# Recognition of a bacterial MPN domain by a helical minibinder

The target is a bacterial MPN domain-containing protein, possibly a single domain of a longer chain. Its site centres on a helix with exposed hydrophobic side chains among glutamates and arginines, flanked by loops. The binder has 75 residues and approaches with two helices.

Target sequence: MLKLEIPGYIFEDMLEQARAEAPIECCGILAGRNGRAEKLYKMANAEHRRDHFMMEPEQQFEAVRDIRSSSLDMLAIYHSHPETPARPSAEDIRLALTPNVVYVILSLQPNNGPAVKGFQIDDGTVTSVSVRIVEDQQ

Starting binder: MKERIMEKILEEITLYRWIFMQFLKYYEERYERGKNSKNFDEEEFLKEFEKFLRIFYRRFKEDIKEIIREEERRR

In silico complex, binder last:
């Protein structure tokens, strides 16, 4: 079972992105080693909608190349839900076509504080994945 | 070594396939939403789609070449 650890400073950067782009969904990629994120690739959302995201194509290709040249693994693809819970939509499930990554949803649902959840999505089957926010260890 | 090279190439193909399919679905849905709208610029849509195809071809080709070059240097 996949696990994902996100250092606190990366998580705060993801939150900042999500809050700045609300009510539009933000998105991006987490890369790192051994299930621990080391680098955040923020992406422009090519779709300007509150309930759908698509990473800007040039930026997505650039991130994939940079991940490879940096000898990192793509660990997660993330997006935000500005007003709904951290659960994948039917469209999220249909578009979860990238293998061996954790799909991370960051919810900014009002009155509940931010929540982050991870999922493994294989051929439409959704399984929860542990996502831990870890101390900023140097 | 031969198995390692093929595994890396297959991983790259799989990743680019998923990216390509995501964008095809995105452009299909955008066209379907837009084709009956008076505000839809079909010429701009086609230009953007063509630009994506050119970017995809260039980047995929170069990335496969780089995988082969890197594995040959390891021999």

At the outset, the binder's Tyr16, Ile19, Ile55, Phe56 and Arg59 surround target Phe61, with salt bridges farther out. Each step is compared with the reference, the best design so far. All structures and binding changes here are a computational model's predictions, not experimental observations.

## The charged rim and the central helix

Step 1 puts proline in place of the binder's Arg33 and glutamate in place of Ile67, and is expected to reduce affinity. Arg33 pairs with target Glu47, while Ile67 has no lasting contact. Proline may disturb the first helix, but the model cannot place this variant reliably, so the cause is uncertain. Neither replacement is kept.

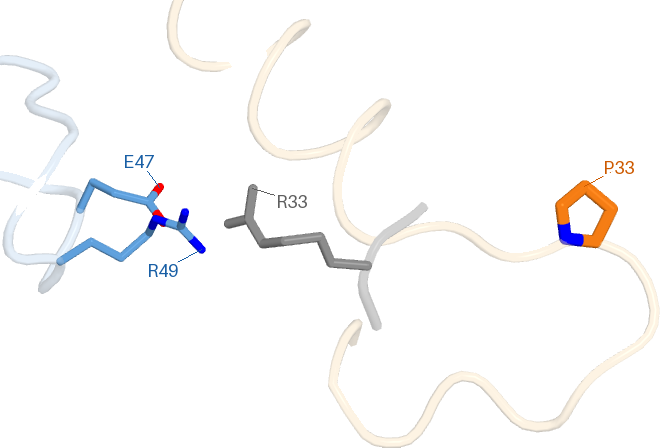
Proline (orange) in place of Arg33 (gray), overlaid on the earlier pose, with target Glu47 and Arg49 (blue). Here and below, any dashes link polar atoms that lie close in one sampled model; some don't hold up in repeat predictions, and the text doesn't count them.

Step 2, tyrosine in place of Trp18 and phenylalanine in place of Arg59, is predicted to boost binding greatly and becomes the reference. Position 18 keeps target Pro99 but leaves Leu97. Position 59 gives up salt bridges to target Glu58 and Glu62, and its ring lies against both, along with Phe61 and Arg65. Charged side chains have hydrocarbon stems that a ring can cover, which may explain the gain, though neither replacement is tested alone.

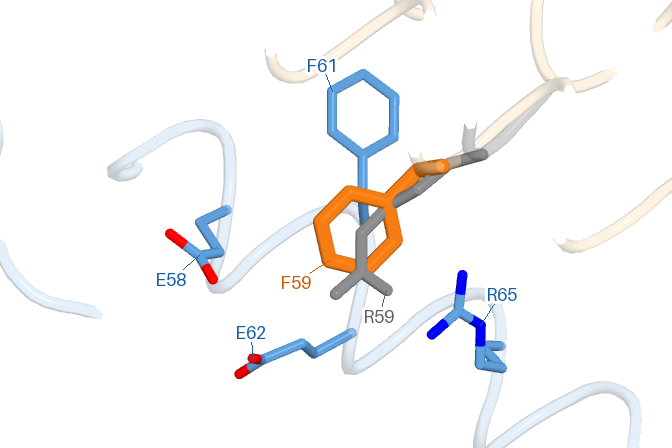
Phenylalanine in place of Arg59, with target Glu58, Phe61, Glu62 and Arg65.

In step 3, glutamine in place of Glu12 is expected to enhance affinity and is kept. A salt bridge to target Arg68 becomes a neutral contact, while the binder's Glu70 pairs with that arginine and Ile67 settles against it. Arg68 may be better accommodated by the second helix.

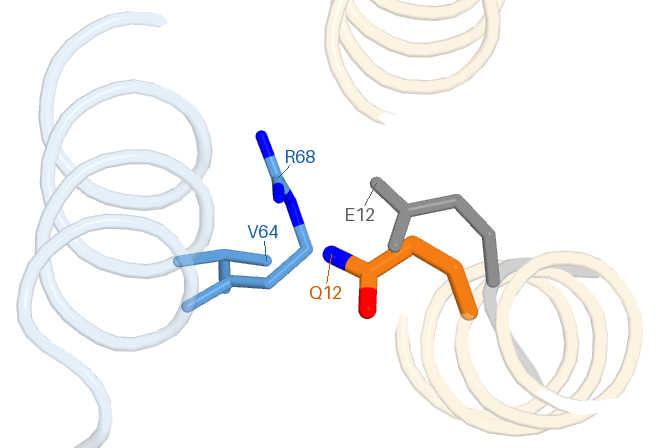
Glutamine in place of Glu12, with target Val64 and Arg68.

Alanine in place of Met21, in step 4, is predicted to be harmless but no help, so the reference stands. Either side chain only grazes target Leu97, apparently leaving little to lose.

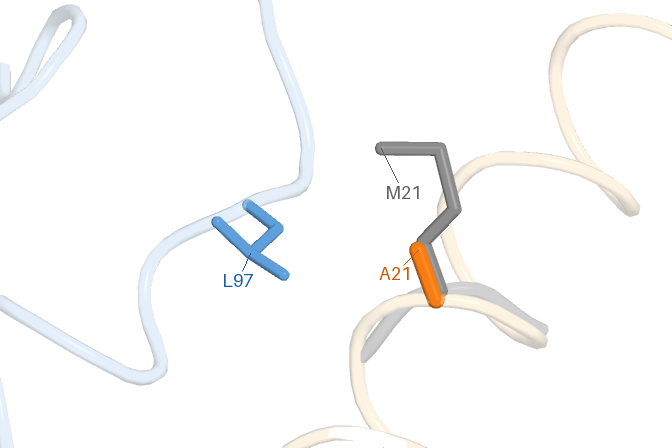
Alanine in place of Met21, with target Leu97.

With isoleucine in place of Glu70, the design of step 5 is less likely to bind, by the model, and is dropped. Isoleucine finds no steady partner, and target Arg68 loses its salt bridges to both position 70 and the binder's Asp63. A new hydrogen bond from Gln12 seems insufficient compensation.

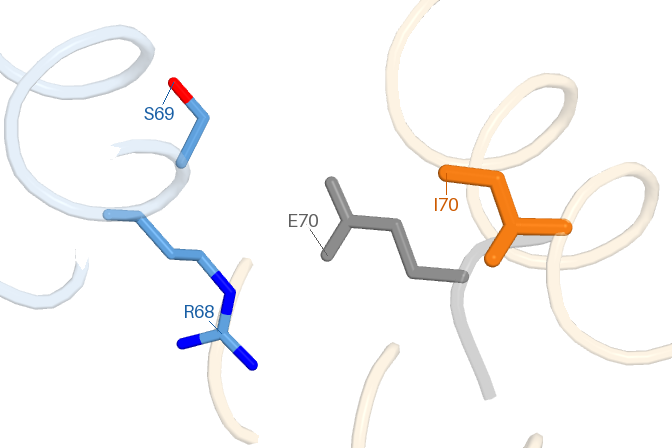
Isoleucine in place of Glu70, with target Arg68 and Ser69.

## The flanking loops

Step 6, threonine in place of Tyr18 and tryptophan in place of Asp63, is predicted to diminish binding and is set aside. Threonine touches target Leu97 and Thr98 as well as Pro99. Tryptophan stays against target Arg68 but cannot form aspartate's salt bridge. That loss is a plausible cause, although the two effects cannot be separated.

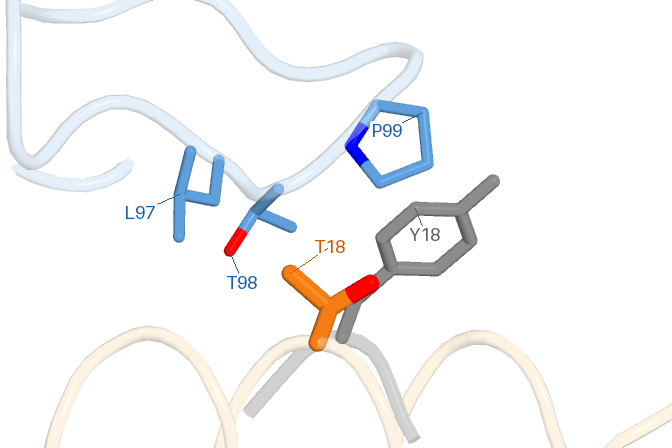
Threonine in place of Tyr18, with target Leu97, Thr98 and Pro99.

Tryptophan in place of Tyr18 and leucine in place of Arg58, in step 7, are expected to reduce affinity sharply; both are discarded. Either ring at 18 meets target Pro99, but leucine loses the salt bridge to target Glu58 and makes no regular contact. The binder's Arg33 also parts from target Glu47. Lost charge pairing, the bulkier ring or both may be responsible.

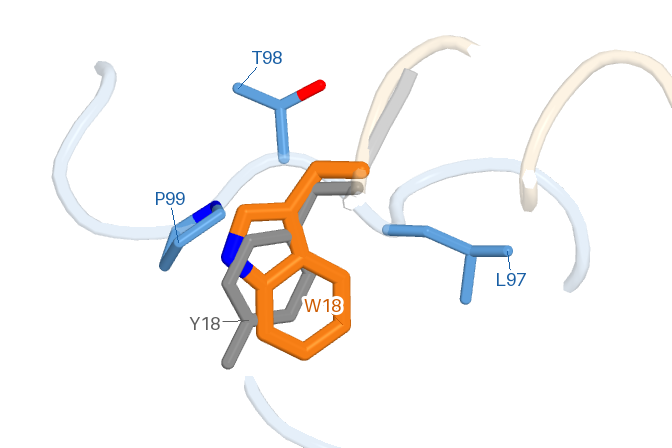
Tryptophan in place of Tyr18, with target Leu97, Thr98 and Pro99.

Step 8, tryptophan in place of Tyr26, is expected to leave affinity about the same and is not adopted. Tryptophan preserves the hydrogen bond to target Glu47 and the contact with Met54, and adds Ala46 and Leu95. Touching more of the target brings no evident advantage here.

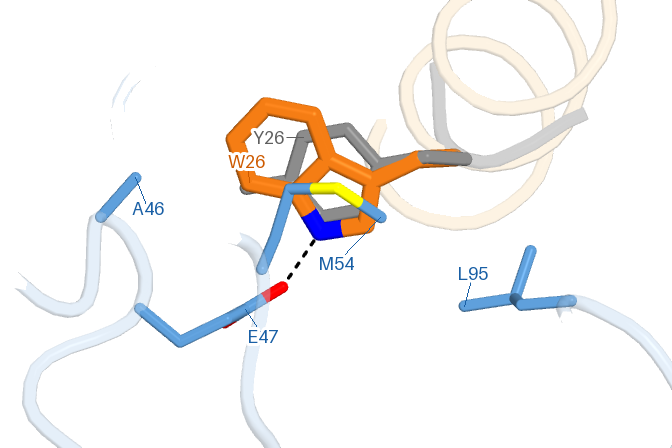
Tryptophan in place of Tyr26, with target Ala46, Glu47, Met54 and Leu95.

Step 9, histidine in place of Tyr26, is predicted to be helpful and gives the new reference. The smaller ring rests on target Met54 and Leu95 and releases Glu47, which now pairs with the binder's Arg30. A compact ring may cover the nonpolar patch while leaving room for a charged partner to reach the glutamate.

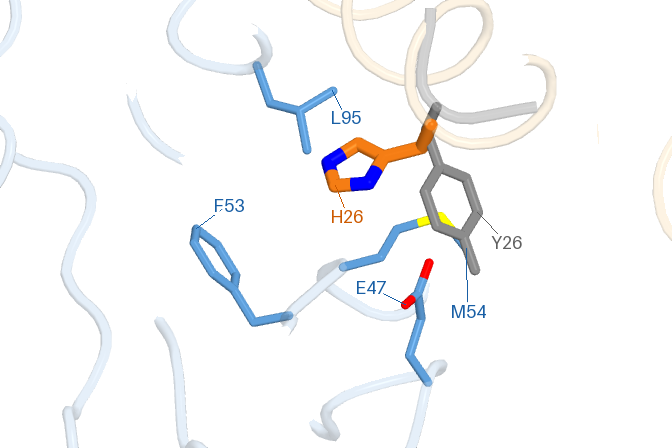
Histidine in place of Tyr26, with target Glu47, Phe53, Met54 and Leu95.

With tryptophan in place of Tyr16 and threonine in place of Gln22, the design of step 10 is more likely to bind, by the model, and is carried forward. Tryptophan covers target Phe61 and Val64, as tyrosine does. Threonine gives up hydrogen bonds to target Gln60 and Thr98 and merely skims the loop. Meanwhile the binder's Ile19 reaches target Val64, and Phe23 reaches target Met55, so closer hydrophobic packing may outweigh the lost bonds.

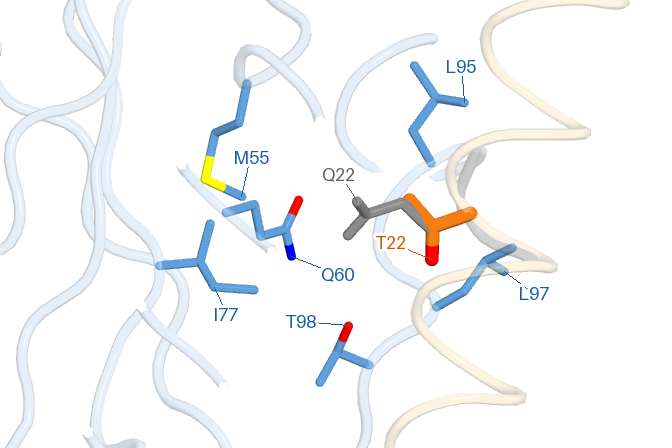
Threonine in place of Gln22, with target Gln60, Leu95, Leu97 and Thr98.

Step 11 introduces tryptophan in place of Met21 and tyrosine in place of Arg30, a pair predicted to be very harmful and not retained. Tryptophan engages target Leu97 more fully, but tyrosine forfeits the salt bridge to target Glu47 without a stable substitute. The lost contact at 30 may matter, as may the bulk at 21.

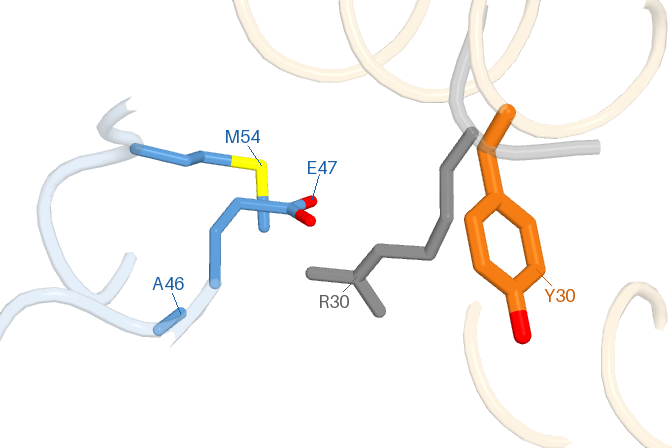
Tyrosine in place of Arg30, with target Ala46, Glu47 and Met54.

In step 12, aspartate in place of Glu29 and methionine in place of Arg30 are predicted to leave binding much as it is, and the reference stays. Aspartate, like glutamate, pairs with target Arg94 while lying near the like charge of Glu91. Methionine loses the salt bridge but lies along target Glu47 and Met54, suggesting that packing can stand in for charge at position 30.

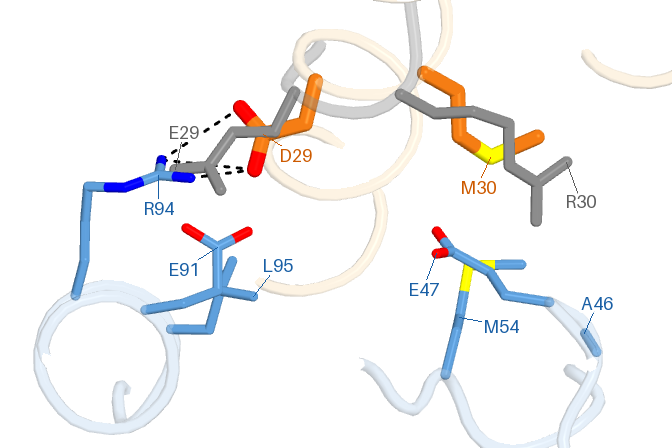
Aspartate in place of Glu29 and methionine in place of Arg30, with target Glu47, Met54, Glu91 and Arg94.

## The surface around target Pro57 and Phe61

Step 13 combines phenylalanine in place of Trp16, histidine in place of both Phe23 and Arg33, and glutamine in place of the binder's Glu62. The set is expected to reduce affinity and is dropped. Position 16 loses target Val64, and position 23 loses target Met55 and Phe61 while forming a hydrogen bond to Gln60. Position 33 loses salt bridges to target Glu47 and Glu91, whereas Gln62 gains a hydrogen bond to target Arg65. The new polar bonds apparently do not repay the losses.

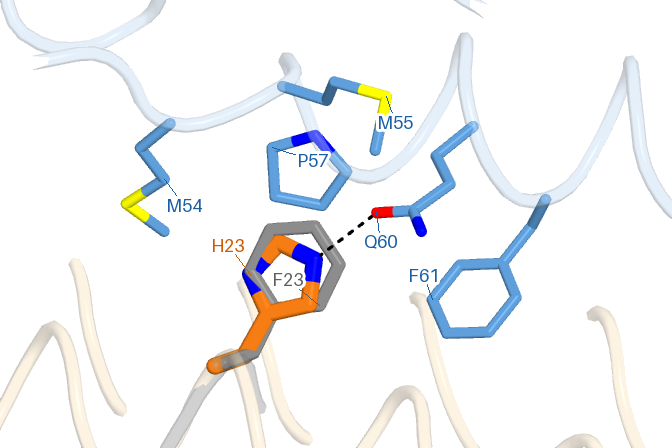
Histidine in place of Phe23, with target Met54, Met55, Pro57, Gln60 and Phe61.

Tyrosine in place of Phe52, in step 14, is predicted to diminish binding greatly, so phenylalanine stays. The ring keeps target Pro57 but loses Phe61, and the binder's Phe23 draws away from target Met55, Gln60 and Phe61. The only addition is a hydroxyl, which probably lacks room or a hydrogen-bond partner and so unsettles the cluster.

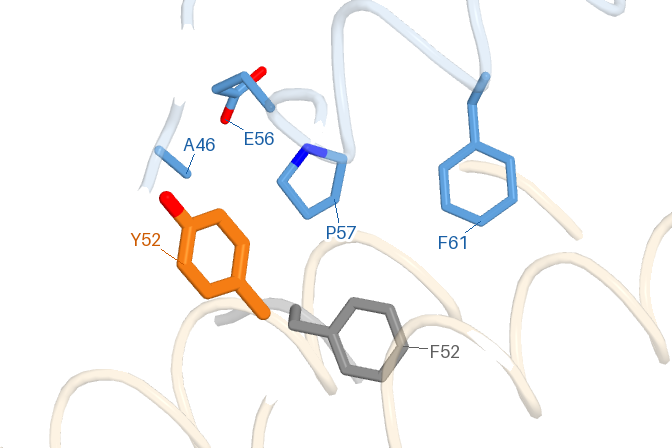
Tyrosine in place of Phe52, with target Pro57 and Phe61.

Given phenylalanine in place of Trp16 and threonine in place of Phe52, the design of step 15 is far less likely to bind, by the model, and is discarded. Position 16 again loses target Val64, and threonine reaches target Pro57 but not Phe61. The result fits a need for a nonpolar ring at 52, though the smaller ring at 16 may contribute.

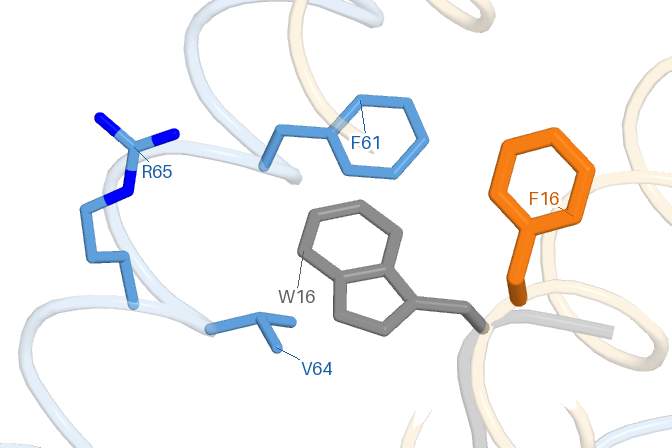
Phenylalanine in place of Trp16, with target Phe61, Val64 and Arg65.

## The margins of the interface

Step 16 brings methionine in place of Arg17, glycine in place of Glu29, isoleucine in place of Lys65 and aspartate in place of Glu66. Together they are expected to enhance affinity, and all are kept. Binder positions 17 and 65 make no sustained contact before or after. Asp66 retains the salt bridge to target Arg65 but not that to Arg68. Glycine removes both a pairing with target Arg94 and a like charge near Glu91. Relief of repulsion may help, but the contacts do not clearly explain the gain.

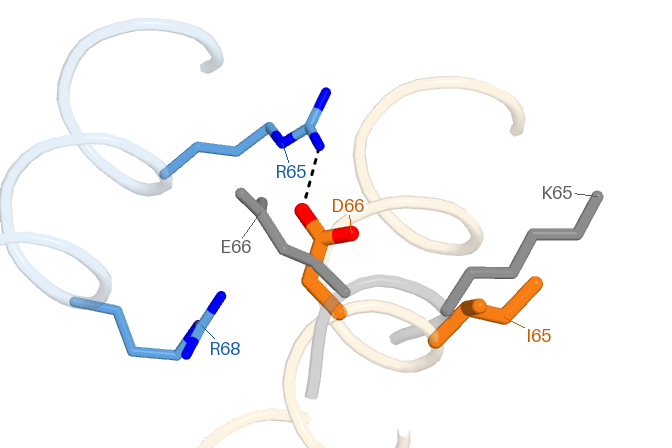
Aspartate in place of Glu66 and isoleucine in place of Lys65, with target Arg65 and Arg68.

Alanine in place of Met21 and leucine in place of Ile55, in step 17, are predicted to be harmless, without displacing the reference. Position 21 still only brushes target Leu97, and leucine meets target Glu58 and Phe61 just as its isomer does.

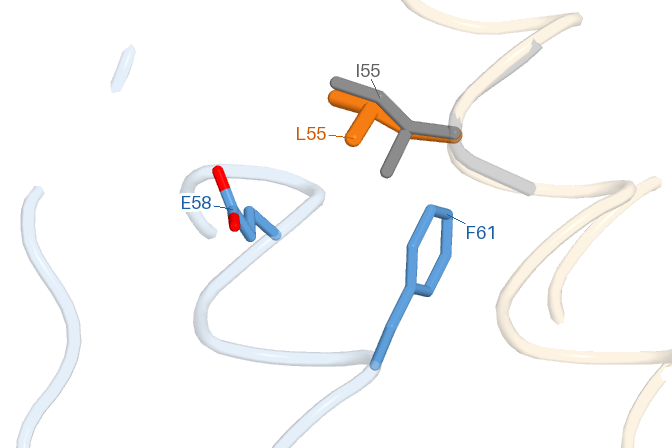
Leucine in place of Ile55, with target Glu58 and Phe61.

Step 18, glutamate in place of Arg4, is expected to make little difference to affinity and is not kept. This binder loop position has no persistent target contact with either charge.

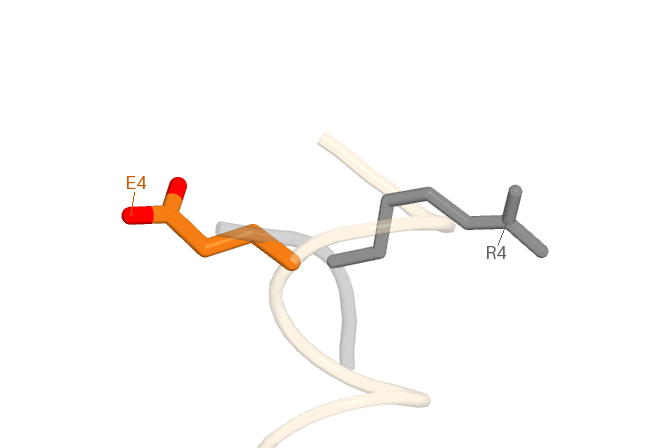
Glutamate in place of Arg4, with no target residue near enough to draw.

## The interface as a whole

The best design is that of step 16, predicted to bind far better than the start. It carries Gln12, Trp16, Met17, Tyr18, Thr22, His26, Gly29, Phe59, Ile65 and Asp66.

Final binder: MKERIMEKILEQITLWMYIFMTFLKHYEGRYERGKNSKNFDEEEFLKEFEKFLRIFYRFFKEDIIDIIREEERRR

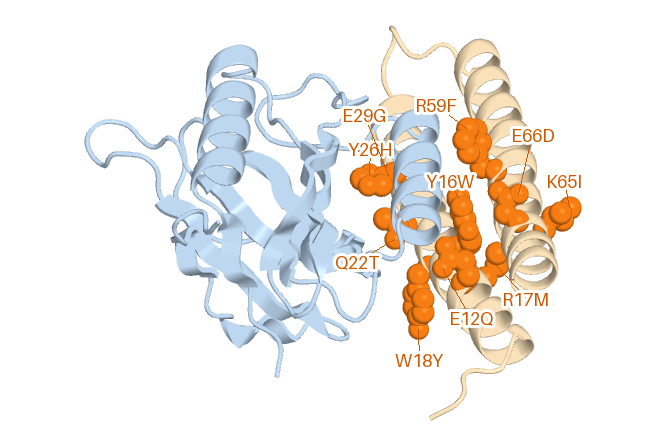
The final complex, with the target pale blue, the binder pale orange and side chains that differ from the start as orange spheres.

The predictions favor a hydrophobic enclosure for target Phe61 and its neighbours, built from the binder's Trp16, Phe23, Phe52, Phe56 and Phe59, with Ile19 and either isoleucine or leucine at 55. The clearest single preference is for phenylalanine over tyrosine at 52. Toward the loops, they favor compact histidine at 26 and, less certainly, tyrosine at 18.

At the rim, they favor neutral glutamine at 12 and acids at 63, 66 and 70 facing target Arg65 and Arg68. Arginines at 30 and 33 suit target Glu47, although methionine appears acceptable at 30. By the model, the things to avoid are polar or smaller side chains in the aromatic cluster, the removal of rim salt bridges with nothing in return, and possibly proline within the first helix.